# Shaping a minibinder for a Fibrobacter acetyltransferase

Our target is the [ribosomal protein bS18]-alanine N-acetyltransferase of Fibrobacter: MLLREMTENDLPQVLELQRELAFQDWNEKQFLSEIRASYAYCVVCEDEAKLLGYAIFHLLGPDSELLSIATRASEQRKGIGSQLLKAGLDKLTENGDQCFLEVRDGNAKARAFYEKHGFKLYSVRKKYYSDGEDAALYKFCR

We start from this 75-residue minibinder: DLVEEVKNYDPKKWEKLIRIFLPVTKFEMRLGIRNGRKVVIIEKTRPDGVTYIYYIYFDDEGNLQIDVERKEPSQ

The predicted pose of the binder on its target:
């Protein structure tokens, strides 16, 4: 099991995993844009060329953000999501301060995962998503 | 104008750059030149005087880039 930076060769499996989990609808161009951005940290977890999960962070000092994190359903309970999250959060020590994320208020599983890893709820934005769902806003402070 | 170009390139990213997630005592935005390149400069200063400076620009391939500097307060 290996953590490494995402490359464009990973995108077929990244797109497949996104479809498997059915929670995000980025196209290939959107992922390529992140891979090419100097402020983005795009990390994958793989085992013998099989993509097990990925995460995308924006490393912007005090305003750093987790944009996306996904783990294959068949590979859950193996600590893959925790390793991906930790990899991005460990980058924060250079600029030191906070990582933010937005999650659907009704996504209890994701909220529990983030809370377990030290994220704290700090706000709720009403009707944030296009379907009218609220966003739970979390931050991690080092 | 470069600010409008940055906004139109990725409106969600622009919104996050101008959003204040942490307590700040000063927020400043201006245009400048850095390494011969036009940049949008955003400065955010914390109550303890620590300042973060964001240099936002398009590279030679047309991709949006953001460089971040952290400055300690002066004595």
């Amino acid at each position: 099991m290996l953590l490494r930076e995402m490359t464009e060769n990973d995108l077929p499996q990244v797109l497949e995993l996104q479809r498997e989990l059915a929670f995000q609808d980025w196209n290939e161009k959107q992922f390529l844009s992140e891979i090419r951005a100097s402020y983005a940290y795009c990390v994958v977890c793989e085992d013998e060329a099989k993509l097990l999960g990925y995460a995308i962070f924006h490393l912007l000092g005090p305003d750093s953000e987790l944009l996306s994190i996904a783990t294959r359903a068949s590979e859950q309970r193996k600590g893959i999501g925790s390793q991906l999250l930790k990899a991005g959060l460990d980058k924060l020590t250079e600029n030191g301060d906070q990582c933010f994320l937005e999650v659907r208020d009704g996504n209890a599983k994701a909220r529990a995962f983030y809370e377990k890893h030290g994220f704290k709820l700090y706000s709720v934005r009403k009707k944030y998503y296009s379907d009218g769902e609220d966003a739970a806003l979390y931050k991690f402070c080092r | 104008d470069l600010v409008e170009e940055v906004k139109n390139y990725d409106p969600k990213k622009w919104e996050k750059l101008i959003r204040i997630f942490l307590p700040v005592t000063k927020f400043e935005m201006r245009l400048g030149i850095r390494n011969g390149r036009k940049v949008v400069i955003i400065e955010k200063t914390r109550p303890d005087g620590v300042t973060y400076i964001y240099y936002i620009y398009f590279d030679d391939e047309g991709n949006l880039q953001i460089d971040v500097e952290r400055k300690e307060p002066s004595q």

The site centres on the target's loop from L59 to D63, which offers nonpolar L60 and P62 beside acidic D63. Around it lie the target's Y39, E65 and F100 and its loop carrying N95 and D97.

Every structure and outcome here is computed from a predicted interface; none is measured. Each candidate swaps binder residues in the best design so far, which we call the reference.

## 1. L22T

We begin in a binder loop, where L22 rests against the target's P62 and Q98. With threonine, the candidate is predicted to bind better and becomes the reference. T22 hydrogen-bonds to Q98, and its shorter, branched side chain may fit this spot more easily.

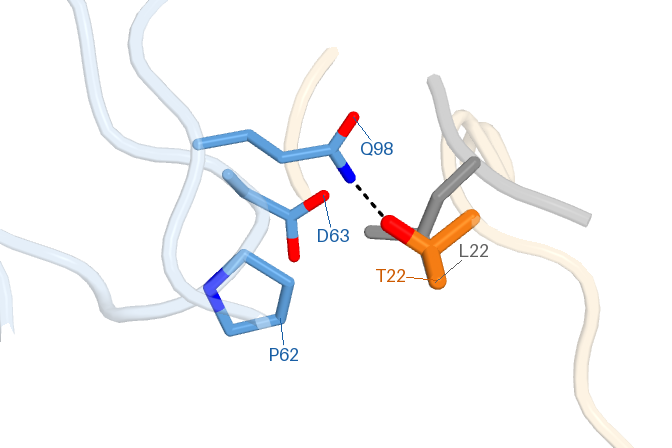
L22T near target P62, D63 and Q98, with the old side chain gray, the new one orange and target residues blue. In every panel, a dashed line is a polar contact in that particular model; a bond that most other predictions lack is treated as absent in the text.

## 2. F21Y and Y52E

Loop residue F21 touches target F100, while Y52 on strand 3 covers target G61 and P62 and hydrogen-bonds to D97. The pair is predicted to bind worse, so the reference stays. No reliable pose emerges. Glutamate might be repelled by D97, but we cannot separate the swaps.

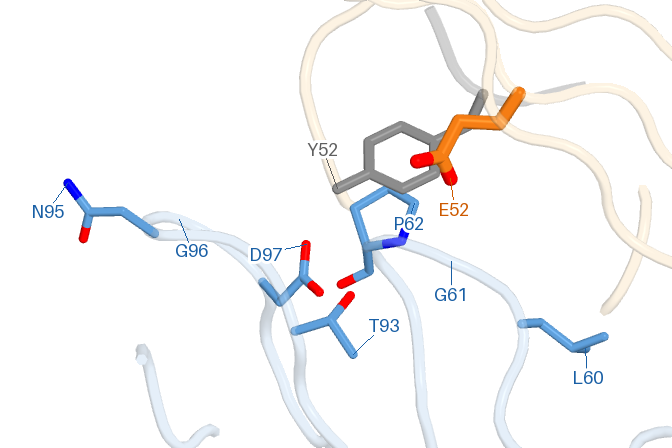
Y52E with target residues including G61, P62 and D97.

## 3. R46Y

On strand 2, R46 hydrogen-bonds to the backbone of target N95. Tyrosine here is predicted to bind better, and we carry it forward. Y46 lies against target P62 and hydrogen-bonds to D63, suggesting that a ring with a hydroxyl suits this half nonpolar, half acidic patch.

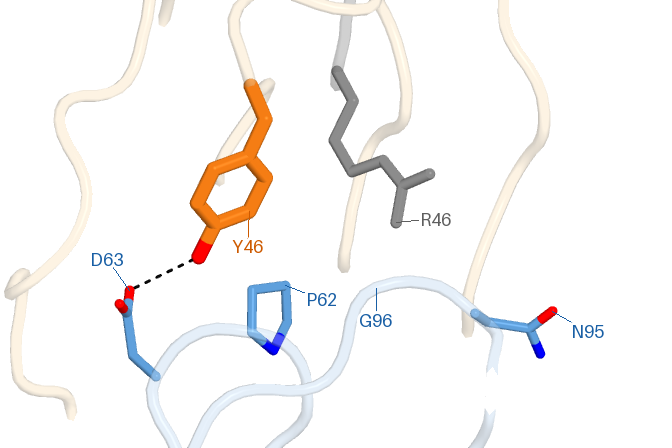
R46Y beside target P62, D63, N95 and G96.

## 4. I66F

Now consider I66 on strand 4, which contacts both Y39 and L60 of the target. This candidate is predicted to bind far worse and is set aside. Phenylalanine keeps Y39 but loses L60, and the binder shifts, probably because the ring is too bulky to fit against both.

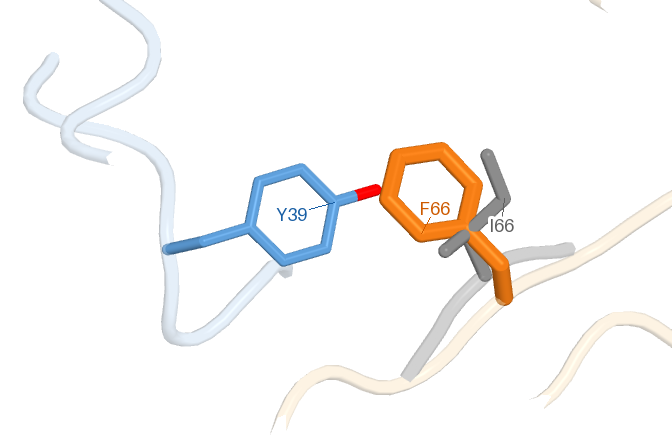
I66F near target Y39, with the old binder laid onto the new pose.

## 5. D67Q

Next door, binder D67 makes no lasting contact with the target. Predicted binding is about the same, and the reference stands. Glutamine finds no steady partner either, which likely explains the indifference.

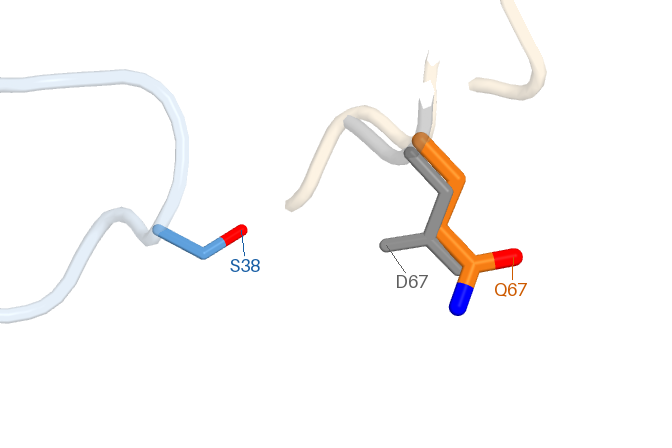
D67Q near target S38.

## 6. I18Y, Y54V and Q65E

I18 on helix 2 grazes target L60, while Y54 on strand 3 leans on L60 and hydrogen-bonds to its backbone. Q65 on strand 4 hydrogen-bonds to target R36 and S38. Together, the swaps are predicted to bind far worse, and we keep none. No new residue holds a steady contact. Losing those hydrogen bonds is a plausible cause, though no swap is tested alone.

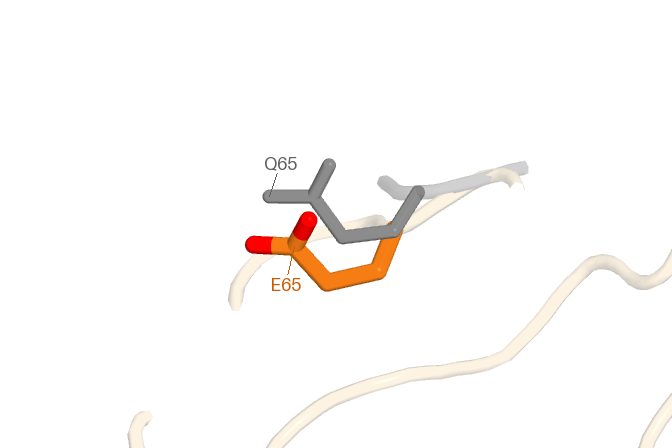
Q65E, with the old binder laid onto the new pose and no target residue close enough to draw.

## 7. K44A, D67E and R70A

K44 on strand 2 forms a salt bridge with target D63. On strand 4, D67 has no steady partner and R70 touches target N95. Predicted binding is far worse, so the reference holds. The lost salt bridge is a suspect, but without a dependable pose we cannot assign blame.

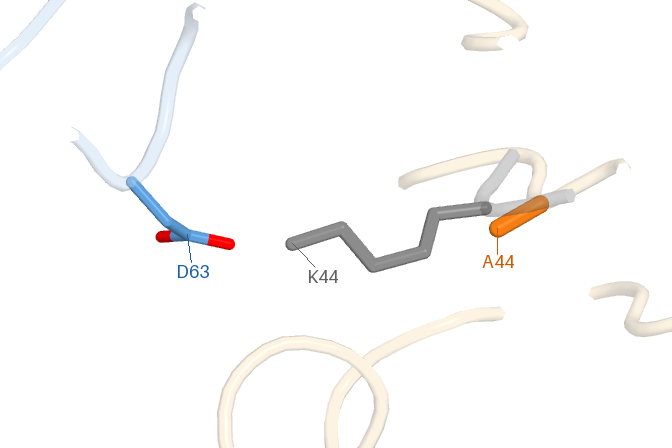
K44A near target D63, with the variant laid onto the earlier design's pose.

## 8. R70K

Here only R70 changes, the strand 4 residue resting on target N95. Lysine is predicted to bind about equally well, and we retain arginine. K70 makes no steady contact, so arginine's touch on N95 seems to contribute little.

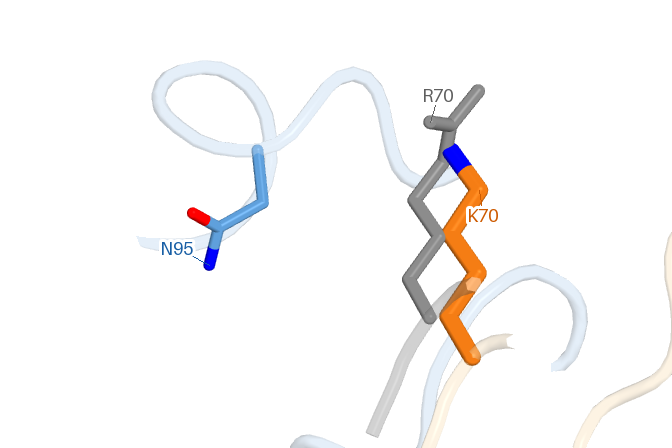
R70K beside target N95.

## 9. T22K

Back in the binder's loop, T22 now hydrogen-bonds to target D63 and Q98. The lysine candidate is predicted to bind worse and is dropped. K22 only brushes Q98, the bonds to D63 disappear and the pose moves. Despite the nearby acid, lysine may be too long for this position.

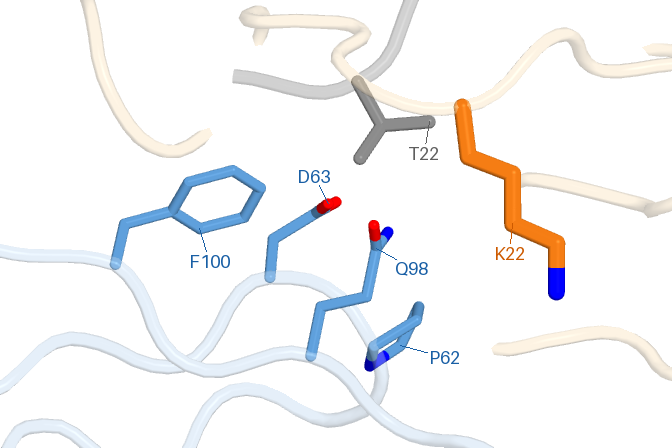
T22K among target P62, D63, Q98 and F100.

## 10. R19Q, F21M and N63Q

R19 on helix 2 forms salt bridges with target E65 and E102 but also sits near positive R125. F21 contacts target D63, E65 and F100, and N63 on strand 4 touches target R36. Predicted binding hardly changes, and the reference remains.

In a shifted pose, Q19 loses the bridges, M21 meets target F100 and Y122, and Q63 hydrogen-bonds to the backbone of target S33. Gains and losses may cancel, with methionine preserving a nonpolar contact.

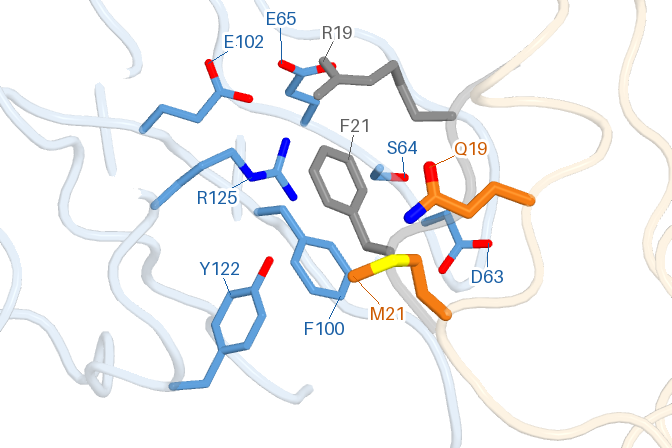
F21M and R19Q with target residues including E65, F100, E102, Y122 and R125.

## 11. F21E

What about F21 alone? Its ring lies against target D63, E65 and F100, and its backbone hydrogen-bonds to D63. With glutamate, the design is predicted to bind far worse, so phenylalanine stays. E21 still reaches F100 and gains a salt bridge to target R125, but the binder moves and the backbone bond is lost. A charge seems a poor substitute for a nonpolar surface beside two acids.

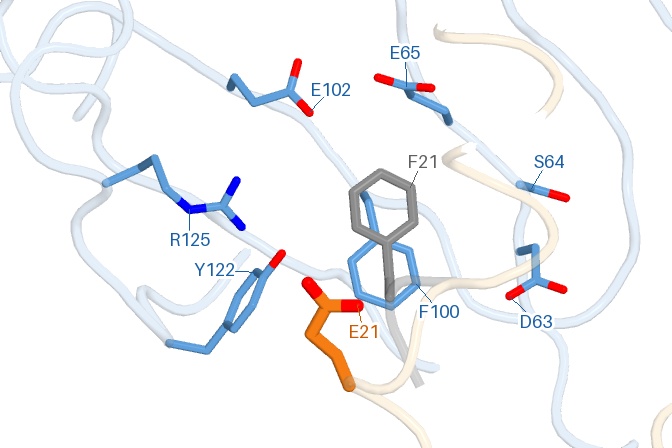
F21E with target residues including D63, E65, F100 and R125.

## 12. T22L, Y46K and N63D

T22 hydrogen-bonds to target D63 and Q98, Y46 engages target P62 and D63, and binder N63 touches target R36. This combination is predicted to bind worse, and we leave it behind. All three replacements make only glancing contacts. That fits the earlier single swaps at 22 and 46, although each one's share here is unknown.

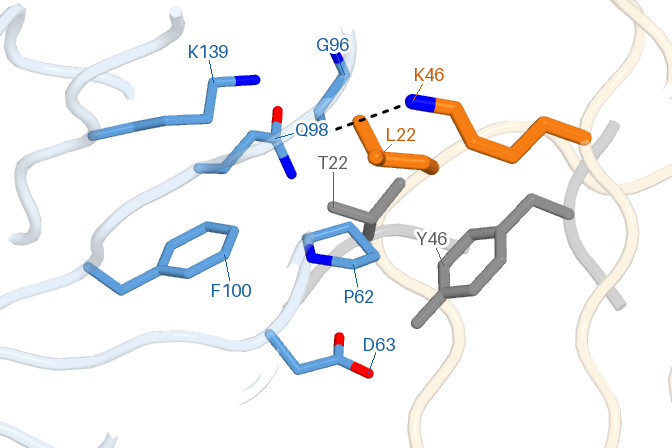
T22L and Y46K with target residues including P62, D63, G96 and Q98.

## 13. F21S, Y52F and I66R

F21 sits against target D63, E65 and F100, Y52 against target P62, and I66 against target Y39 and L60. The prediction is far worse binding, leaving the reference in place. The pose shifts, yet F52 and R66 keep those partners, while S21 retains only F100. Shrinking residue 21 or placing a charge against L60 could each be costly.

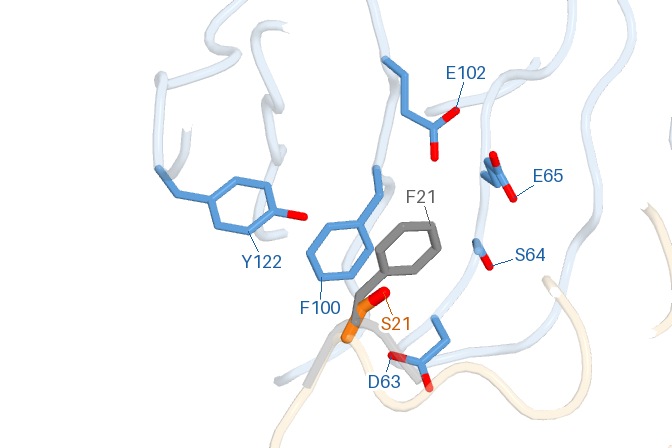
F21S with target residues including D63, E65 and F100.

## 14. I20G and T22V

In the binder's loop, I20 skims target D63, while T22 hydrogen-bonds to D63 and Q98. This candidate is predicted to bind better, and both swaps enter the reference. V22 keeps the backbone bond to D63 and nestles against target P62 and F100; G20 makes little contact. Valine resembles threonine in shape, so compact branching may matter more than the hydroxyl. Glycine could also help by letting the loop adjust.

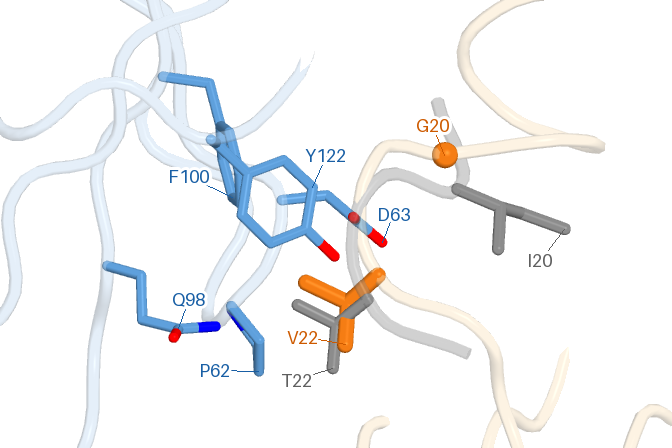
T22V and I20G near target P62, D63, Q98, F100 and Y122.

## 15. K44D

We return to K44 and its salt bridge with target D63. Aspartate is predicted to bind far worse, so we keep lysine. D44 puts one negative charge beside another. Attraction has probably become repulsion, and the candidate containing K44A is also consistent with this bridge mattering.

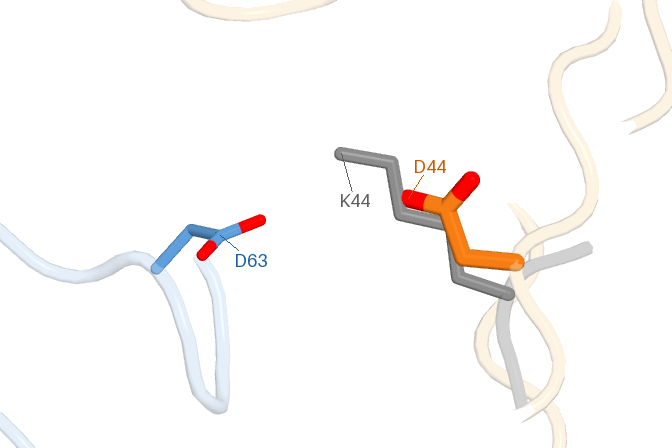
K44D beside target D63.

## 16. K13L, L64V and R70Y

K13 on helix 2 forms a salt bridge with target E34 and both touches and hydrogen-bonds to Y39. On strand 4, L64 grazes target A37 and Y39, and R70 grazes target N95. The trio is predicted to bind better and becomes the reference. L13 lies against Y39, V64 remains peripheral, and Y70 settles onto N95. Binder K16 also gains contacts with target H58 and L60. Improved packing may outweigh the lost polar bonds, but no single swap can take the credit.

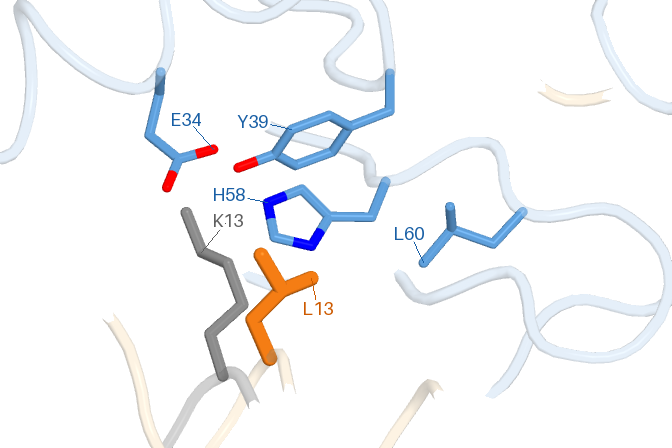
K13L among target E34, Y39, H58 and L60.

## What this target wants

Candidate 16 is the best overall and is predicted to bind far better than the start. It carries K13L, I20G, L22V, R46Y, L64V and R70Y: DLVEEVKNYDPKLWEKLIRGFVPVTKFEMRLGIRNGRKVVIIEKTYPDGVTYIYYIYFDDEGNVQIDVEYKEPSQ

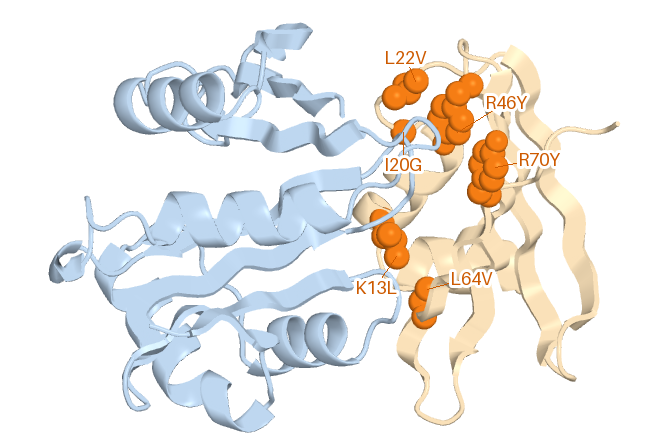
The final complex, with the target pale blue, the binder pale orange and side chains that differ from the start as orange spheres.

The predictions favor a binder that surrounds the target's P62 and D63, with a positive charge at binder position 44, tyrosine at 46 and a small branched residue at 22. At 21 they favor a sizeable nonpolar side chain against target F100: phenylalanine, or perhaps methionine.

Around target Y39 and L60, they favor isoleucine at 66. The binder's Y52, Y54 and Q65 supply hydrogen bonds that look worth preserving, although the evidence for them, as for L13, G20, V64 and Y70, comes from combined swaps.

The predictions discourage acids at 21 or 44, longer side chains at 22 and a bulky ring at 66. On this site, a side chain appears to need both a compatible charge and a shape that leaves neighbouring contacts intact.